Interviewer: What surface does this antibody Fv cover on its target, a carrier domain-containing protein?

The target sequence: MLLPHAQTLAQARSYVAALADQALTIEASSAYERVLLELDRVHGDDCPALDTDDLTDDRDILLTVASSAVEELENYGVDALSVELILAMIVDAHDLDIG

The starting design: VH: EVQLVQSGGGLVKPGGSLRLSCAASGITFSSRYMSWVRQAPGKGLEWVSVIYTVRKILYADSVKGRFTISRDNSKNTLYLQMNSLRAEDTAVYYCARGDLGLPFSPNFAYWGQGTLVTVSS VL: DIQMTQSPSSLSASVGDRVTITCRASQSVGIFLNWYQQKPGKAPKLLIYAADNLASGVPSRFSGSGSETEFTLTISSLHPDDFATYYCQQFLGFKPSTFGQGTKVEIK

A model of the two together, with the target as the first chain:
């Protein structure tokens, strides 16, 4: 995996993890965790470490950065249908959380 | 070439209804968010509504419950159903669409020509 | 709603002048701010997206900067074609988008 691809994936994973961490219910947190699992499934076992320590707690910024990073993965060869599925899963998790 | 061609506008009495249409060409319609933006005569831009590719819809508080955004992907057409119209809804209405990959932060690279809606007794 | 306040509301300038317009958000919007140009009787035109990215076909004399709550649009050397009204817009997550009130740039 090229460094720009790994950095973009790390950003997507870290921001989704932050959304899971601040989710209001176990159900919503689990929905965001499933987004992480799908990101990992698409990329195999070569996944960057999570780092949520310096991230904003603003849910809307987290959503916007996460979705932008996920969309960017298409530029590194992740197929468009996988990106579309992951974005839909993020929306579903958000709607379950605060909807 | 991307084109957004609008139709449907006109004069309507308060409490009336109109449906605006925006036909898209030169782009895959279902792959991007689409939005309505309005501008009252002599005033600034006001965002009205957005429909995302992931079946998420948002409205400005000023139109919530009265306006309905929808899309027909088979006709490449965006709609705005406006009910319970008020004098303050008088504006030029634009449809707009992005071209750039920020799915939850729309920017509007493409605009229709505008359609005047006048709500007057 | 996130309120966007532009400054100044209008300005007069001559061809060749450097023009700076500011936009302030009532709360942080990260980098998720767009700039538009609009001429009378025409639809708006996207200039800048995500704070500092120049849209396709926009001249390089236009630039954007800022983050969080304070943003600027700069025209390095004003051209006759640049006399117009300029709007900032935030669009963040699933919050309603809002525009600034506009800045009219007029010939001096």
């Amino acid at each position: 995996m090229l460094l720009p691809h790994a950095q973009t994936l790390a950003q997507a994973r870290s921001y989704v993890a932050a959304l899971a961490d601040q989710a209001l219910t176990i159900e919503a947190s689990s929905a965001y965790e499933r987004v992480l699992l799908e990101l990992d499934r698409v990329h195999g076992d070569d996944c960057p470490a999570l780092d949520t320590d310096d991230l904003t707690d603003d849910r809307d910024i987290l959503l916007t950065v996460a979705s932008s990073a996920v969309e960017e993965l298409e530029n590194y060869g992740v197929d468009a249908l996988s990106v579309e599925l992951i974005l839909a899963m993020i929306v579903d998790a958000h709607d379950l959380d605060i909807g | 070439e991307v084109q957004l061609v609008q139709s449907g506008g006109g004069l309507v009495k308060p409490g009336g209804s109109l449906r605006l249409s925006c036909a898209a060409s030169g782009i895959t319609f279902s792959s991007r968010y689409m939005s309505w933006v309005r501008q009252a005569p002599g005033k600034g831009l006001e965002w009205v509504s957005v429909i995302y590719t992931v079946r998420k819809i948002l409205y400005a508080d000023s139109v919530k419950g009265r306006f309905t955004i929808s899309r027909d992907n088979s006709k490449n057409t965006l709609y705005l159903q406006m009910n319970s119209l008020r004098a303050e809804d008088t504006a030029v209405y634009y449809c707009a669409r992005g071209d750039l990959g920020l799915p939850f932060s729309p920017n509007f690279a493409y605009w229709g020509q505008g359609t005047l809606v006048t709500v007057s007794s | 709603d996130i309120q966007m306040t532009q400054s100044p509301s209008s300005l007069s300038a001559s061809v060749g002048d450097r023009v700076t317009i500011t936009c302030r958000a009532s709360q942080s919007v990260g980098i998720f701010l767009n700039w538009y140009q609009q001429k009378p009787g025409k639809a708006p035109k996207l200039l800048i997206y995500a704070a500092d990215n120049l849209a396709s076909g926009v001249p390089s004399r236009f630039s954007g900067s800022g983050s969080e709550t304070e943003f600027t649009l700069t025209i390095s050397s004003l051209h006759p074609d640049d006399f117009a009204t300029y709007y900032c817009q935030q669009f963040l997550g699933f919050k309603p988008s809002t525009f600034g009130q506009g800045t009219k740039v007029e010939i001096k």

Designer: It covers a largely helical face, where the target's hydrophobic Leu87 and Val91 and polar Thr64 lie among acidic residues such as Asp60, Glu71 and Asp95. Numbering is sequential along each chain, not by an antibody scheme. All structures are computed, and each change in binding is a model's judgment of the interface, not a measurement.

Interviewer: We begin with heavy-chain F104I and light-chain F32Y and L92K. What happens?

Designer: A large predicted loss. In the parent, our best design so far, heavy-chain Phe104 rests against target Ser67 and Val91, while light-chain Phe32 and Leu92 meet around target Thr64. The variant cannot be placed reliably, so disrupted hydrophobic packing is only an inference.

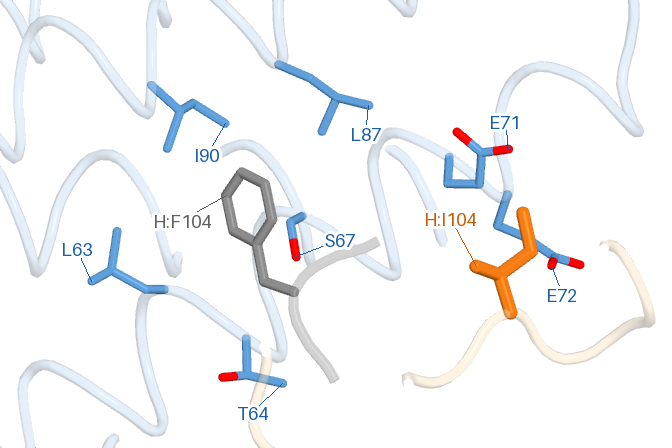
Heavy-chain F104I near target Ser67 and Leu87, with the old side chain gray, the new one orange and target residues blue. Throughout, dashed lines are the polar contacts of just the one model drawn; only those that persist from model to model count as bonds in the text.

Interviewer: What about heavy-chain K56N and F104L with light-chain G93R?

Designer: That is a far poorer predicted binder, with no dependable pose. The mutations remove the heavy-chain lysine that pairs with target Asp95, and arginine may crowd the spot where the backbone of light-chain Gly93 hydrogen-bonds to target Thr64.

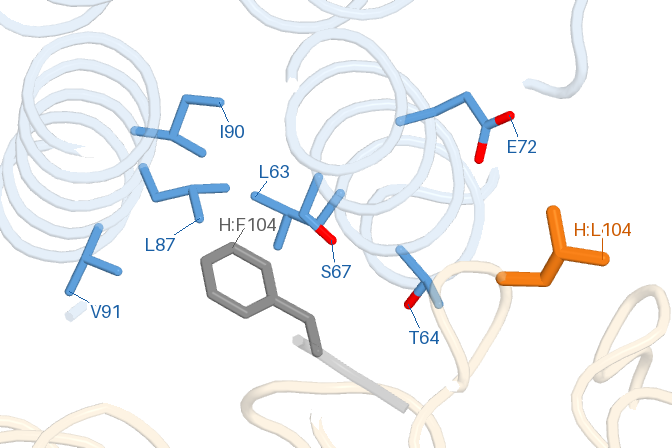
Heavy-chain F104L with target Ser67, Leu87 and Val91.

Interviewer: And heavy-chain K56L and G101H, in CDR-H2 and CDR-H3?

Designer: They are predicted to be tolerated, without improving on the parent. Leucine keeps the contact with target Val91 but gives up the Asp95 salt bridge, while histidine reaches target Asn75. The pose shifts, trading the packing of heavy-chain Val54 for hydrogen bonds elsewhere, so the effects may cancel.

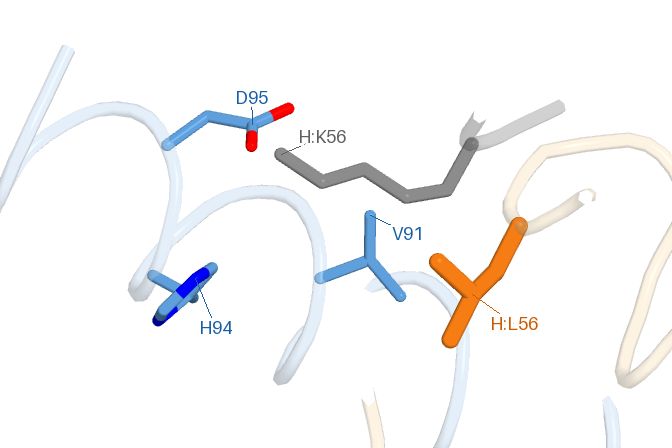
Heavy-chain K56L beside target Val91, His94 and Asp95.

Interviewer: How does heavy-chain S105F fare with light-chain F32G and F94Y?

Designer: The set is predicted to be severely damaging, and its placement is uncertain. Glycine removes the ring covering target Thr64 and Val65, tyrosine adds a hydroxyl to a ring lying against target Leu63 and Val91, and phenylalanine enlarges a residue that only grazes the target. Any could contribute.

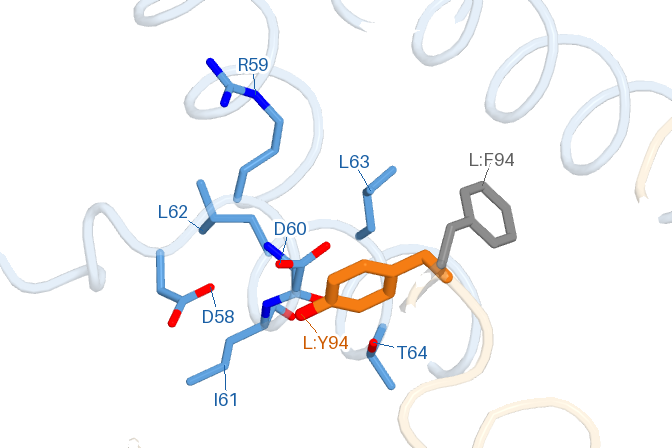
Light-chain F94Y with target Asp60, Leu63 and Thr64.

Interviewer: What do heavy-chain G101E and F104L do in CDR-H3?

Designer: Predicted binding is about unchanged, so the parent stays. Glutamate finds no steady partner. In a shifted pose, leucine meets target Gln11 and Ala69 instead of the phenylalanine's Ser67 and Val91, and the backbone of heavy-chain Leu100 bonds to target Asn75, perhaps compensating.

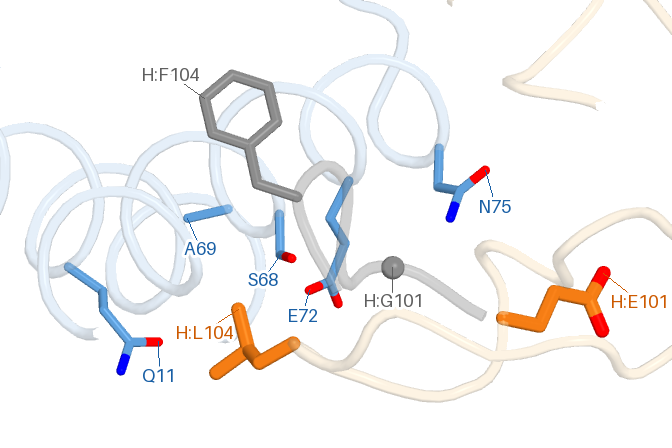
Heavy-chain F104L and G101E with target Gln11, Ala69 and Asn75.

Interviewer: Suppose heavy-chain P103N and F104L come with light-chain G30I?

Designer: The predicted loss is large, and no trustworthy pose emerges. The parent's proline sits against target Ser67, Glu71 and Leu87, so asparagine may cost both packing and loop rigidity. Isoleucine also adds bulk near target Ile61.

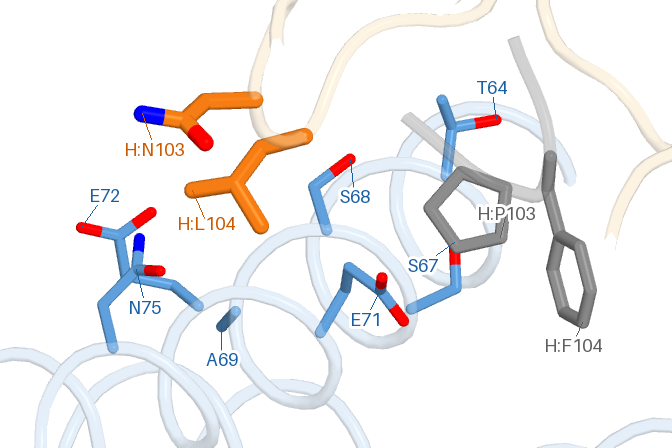
Heavy-chain F104L and P103N near target Ser67, Glu71 and Glu72.

Interviewer: This round pairs light-chain G93N and K95N, in CDR-L3. The result?

Designer: A much poorer predicted binder, whose contacts are uncertain. Neutral asparagine cannot reproduce the lysine's salt bridge to target Asp60, and replacing glycine might disturb the backbone bond to target Thr64.

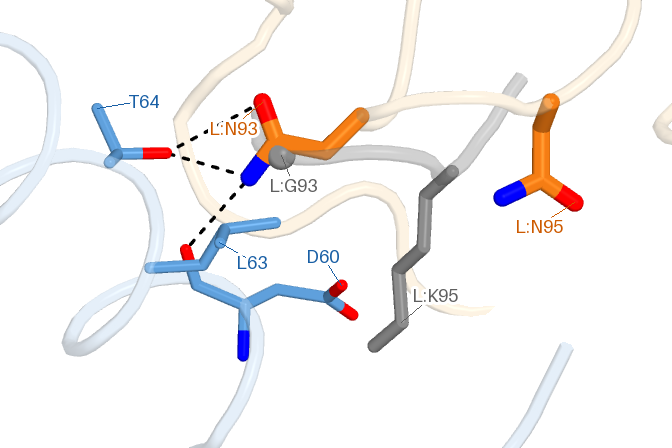
Light-chain G93N and K95N with target Asp60, Leu63 and Thr64.

Interviewer: What comes of heavy-chain R32N and T53H with light-chain G93L?

Designer: A predicted gain, and this becomes the parent. Leucine keeps the backbone bond to target Thr64 and adds packing against Thr64 and Ser67 that glycine cannot supply. Histidine brushes target Glu71, Glu84 and Leu87, whereas heavy-chain position 32 has no steady contact before or after. The pose also shifts, bringing CDR-H3 against target Glu72 and Asn75. Leucine plausibly helps, but the three mutations share the credit.

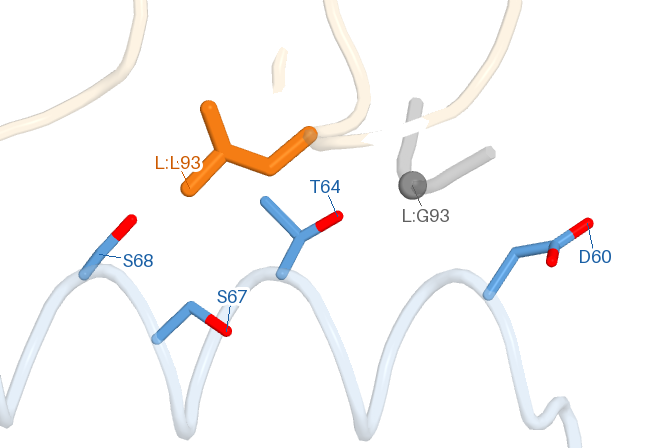
Light-chain G93L beside target Thr64 and Ser67.

Interviewer: On that parent, what about heavy-chain G101R and F104S with light-chain K95M?

Designer: They are predicted to be highly damaging, leaving the pose unresolved. Serine removes the ring now lying against target Ser68 and Glu71, and methionine lacks the charge to pair with target Asp60. Arginine's effect near target Asn75 cannot be separated from these.

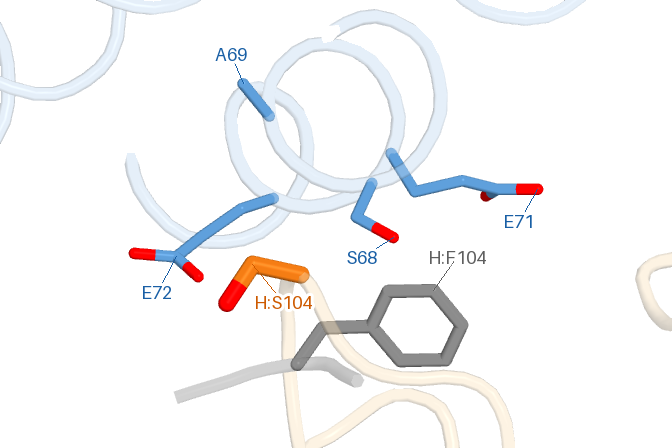
Heavy-chain F104S with target Ser68, Glu71 and Glu72.

Interviewer: And heavy-chain V54L with light-chain L92S?

Designer: That brings a large predicted loss. The parent's valine nestles against target Leu87 and Ala88, and its light-chain Leu92 against target Thr64. The variant sits differently, with the new leucine disengaged and serine hydrogen-bonding to target Glu33. The original site may depend on closely fitted hydrophobic side chains.

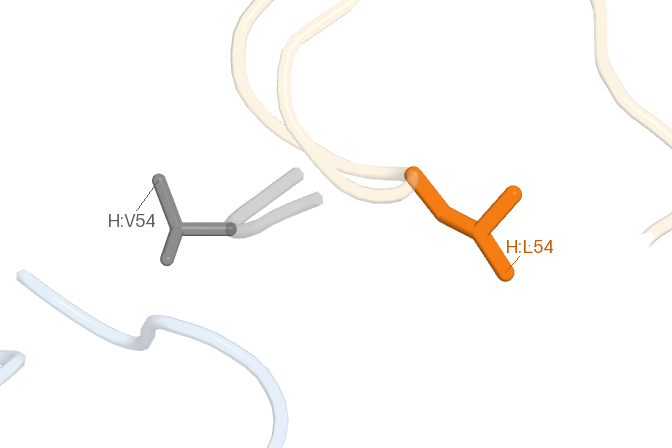
A close view of heavy-chain V54L.

Interviewer: How about heavy-chain S105A and light-chain L93K?

Designer: The variant is a far poorer predicted binder. In a different pose, lysine leaves the leucine's site at target Thr64 and Ser67 for Ile26, Ser29 and a salt bridge with Glu33. Alanine loses a faint touch on target Ser68. A new salt bridge need not mean a better interface.

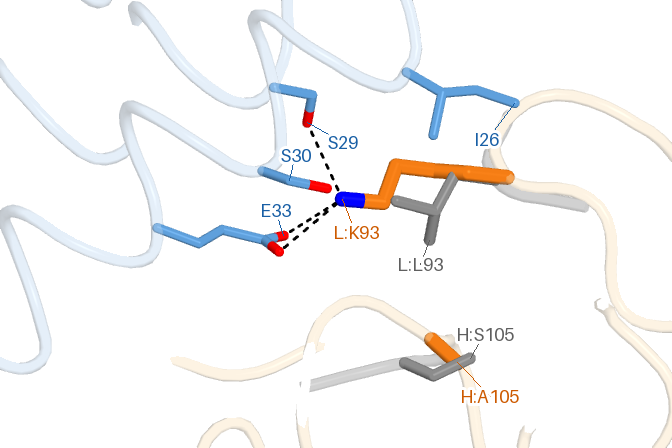
Light-chain L93K and heavy-chain S105A with target Ile26, Ser29 and Glu33.

Interviewer: What follows from light-chain G30L and L92H?

Designer: A steep predicted loss, without a reliable pose. Histidine puts a polar ring where leucine leans on target Thr64, and replacing glycine near target Ile61 may strain or crowd CDR-L1.

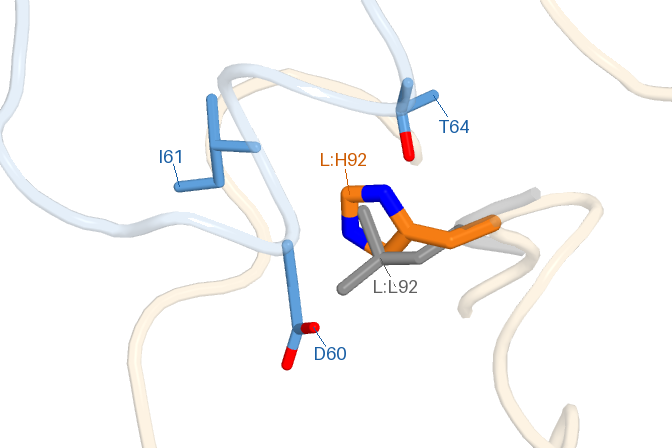
Light-chain L92H near target Asp60, Ile61 and Thr64.

Interviewer: And from heavy-chain G101L and L102V?

Designer: The pair is predicted to be advantageous and is carried forward. Where glycine only grazes target Asn75, leucine makes a backbone hydrogen bond to it. Heavy-chain Leu100 gives up its own bond there and packs against target Glu74 and Asn75. Valine loses most of its predecessor's packing on target Glu72, Asn75 and Tyr76, so the contacts don't fully explain the result. The loop may simply sit better.

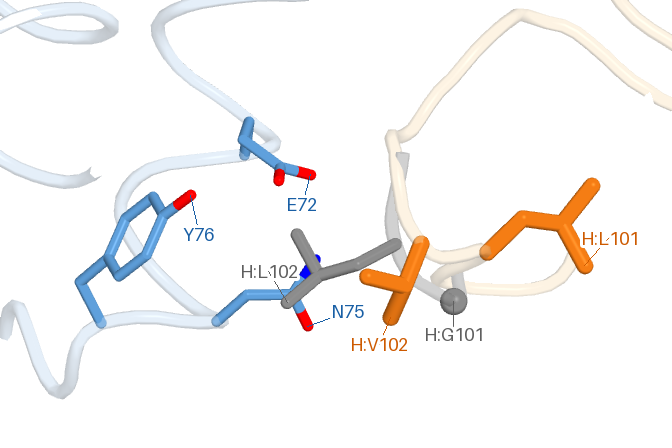
Heavy-chain L102V and G101L with target Glu72, Asn75 and Tyr76.

Interviewer: What happens with heavy-chain F104P and light-chain L93Y?

Designer: There is a large predicted loss. Tyrosine keeps the leucine's contacts and even adds a hydrogen bond to target Glu71. However, proline loses the phenylalanine's backbone bond to target Glu72, and heavy-chain bonds to target Glu84 and Asn75 disappear. Proline's constrained backbone, which lacks an amide hydrogen, may be responsible, as may tyrosine's bulk.

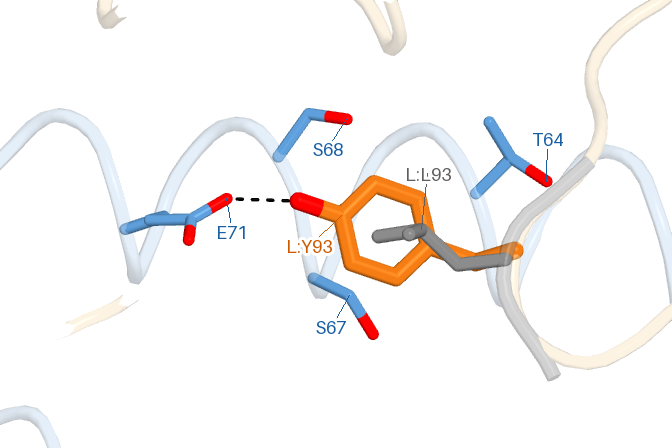
Light-chain L93Y beside target Thr64, Ser67 and Glu71.

Interviewer: And with heavy-chain S31R, P103A and F104L?

Designer: That is a poorer predicted binder. Arginine exchanges serine's hydrogen bond to target Glu71 for a salt bridge with Glu74. But alanine loses proline's light touch on target Glu72, leucine only skims the phenylalanine's site, and heavy-chain Leu100 and His53 lose contacts. Those costs probably outweigh the charge pairing.

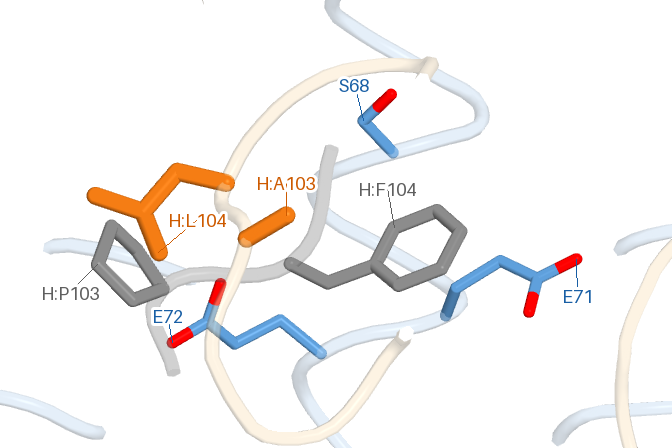
Heavy-chain F104L and P103A with target Ser68, Glu71 and Glu72.

Interviewer: Which design comes out best overall?

Designer: The one with heavy-chain R32N, T53H, G101L and L102V plus light-chain G93L. It is a better predicted binder than the start, with a confidently modelled interface.

Its sequence: VH: EVQLVQSGGGLVKPGGSLRLSCAASGITFSSNYMSWVRQAPGKGLEWVSVIYHVRKILYADSVKGRFTISRDNSKNTLYLQMNSLRAEDTAVYYCARGDLLVPFSPNFAYWGQGTLVTVSS VL: DIQMTQSPSSLSASVGDRVTITCRASQSVGIFLNWYQQKPGKAPKLLIYAADNLASGVPSRFSGSGSETEFTLTISSLHPDDFATYYCQQFLLFKPSTFGQGTKVEIK

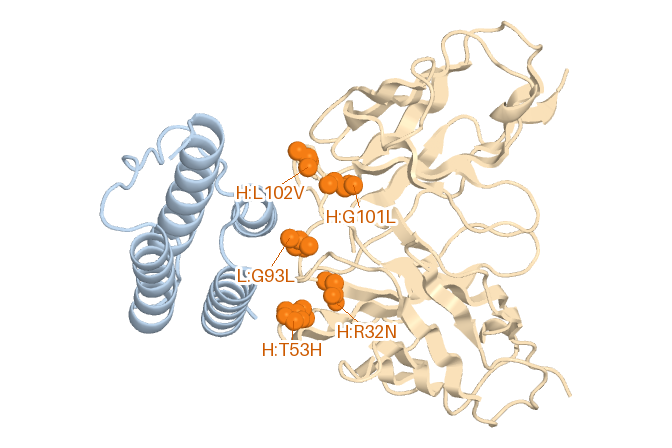
The final complex, with the target pale blue, the binder pale orange and side chains that differ from the start as orange spheres.

Interviewer: So what does this target want from a binder?

Designer: The predictions favor hydrophobic cover over its helices, with polar partners for its acidic residues. Light-chain Phe32, Leu92 and Leu93 surround target Thr64, while heavy-chain Val54 and light-chain Phe94 cover the patch around target Val91. In CDR-H3, they favor aromatic heavy-chain Phe104 against target Ser68, Glu71 and Glu72, with heavy-chain Leu100 and Leu101 supplying packing and a backbone bond at target Asn75.

Light-chain Lys95 offers positive charge to target Asp60, and heavy-chain Ser30, Ser31 and His53 hydrogen-bond to target Glu74, Glu71 and Glu84, respectively. The bridge from heavy-chain Lys56 to target Asp95 looks more negotiable.

They disfavor polar replacements at light-chain position 92, positive charge at light-chain 93, neutralizing light-chain Lys95 and, usually, replacing heavy-chain Phe104. Because every round combines mutations, each of these preferences remains an inference.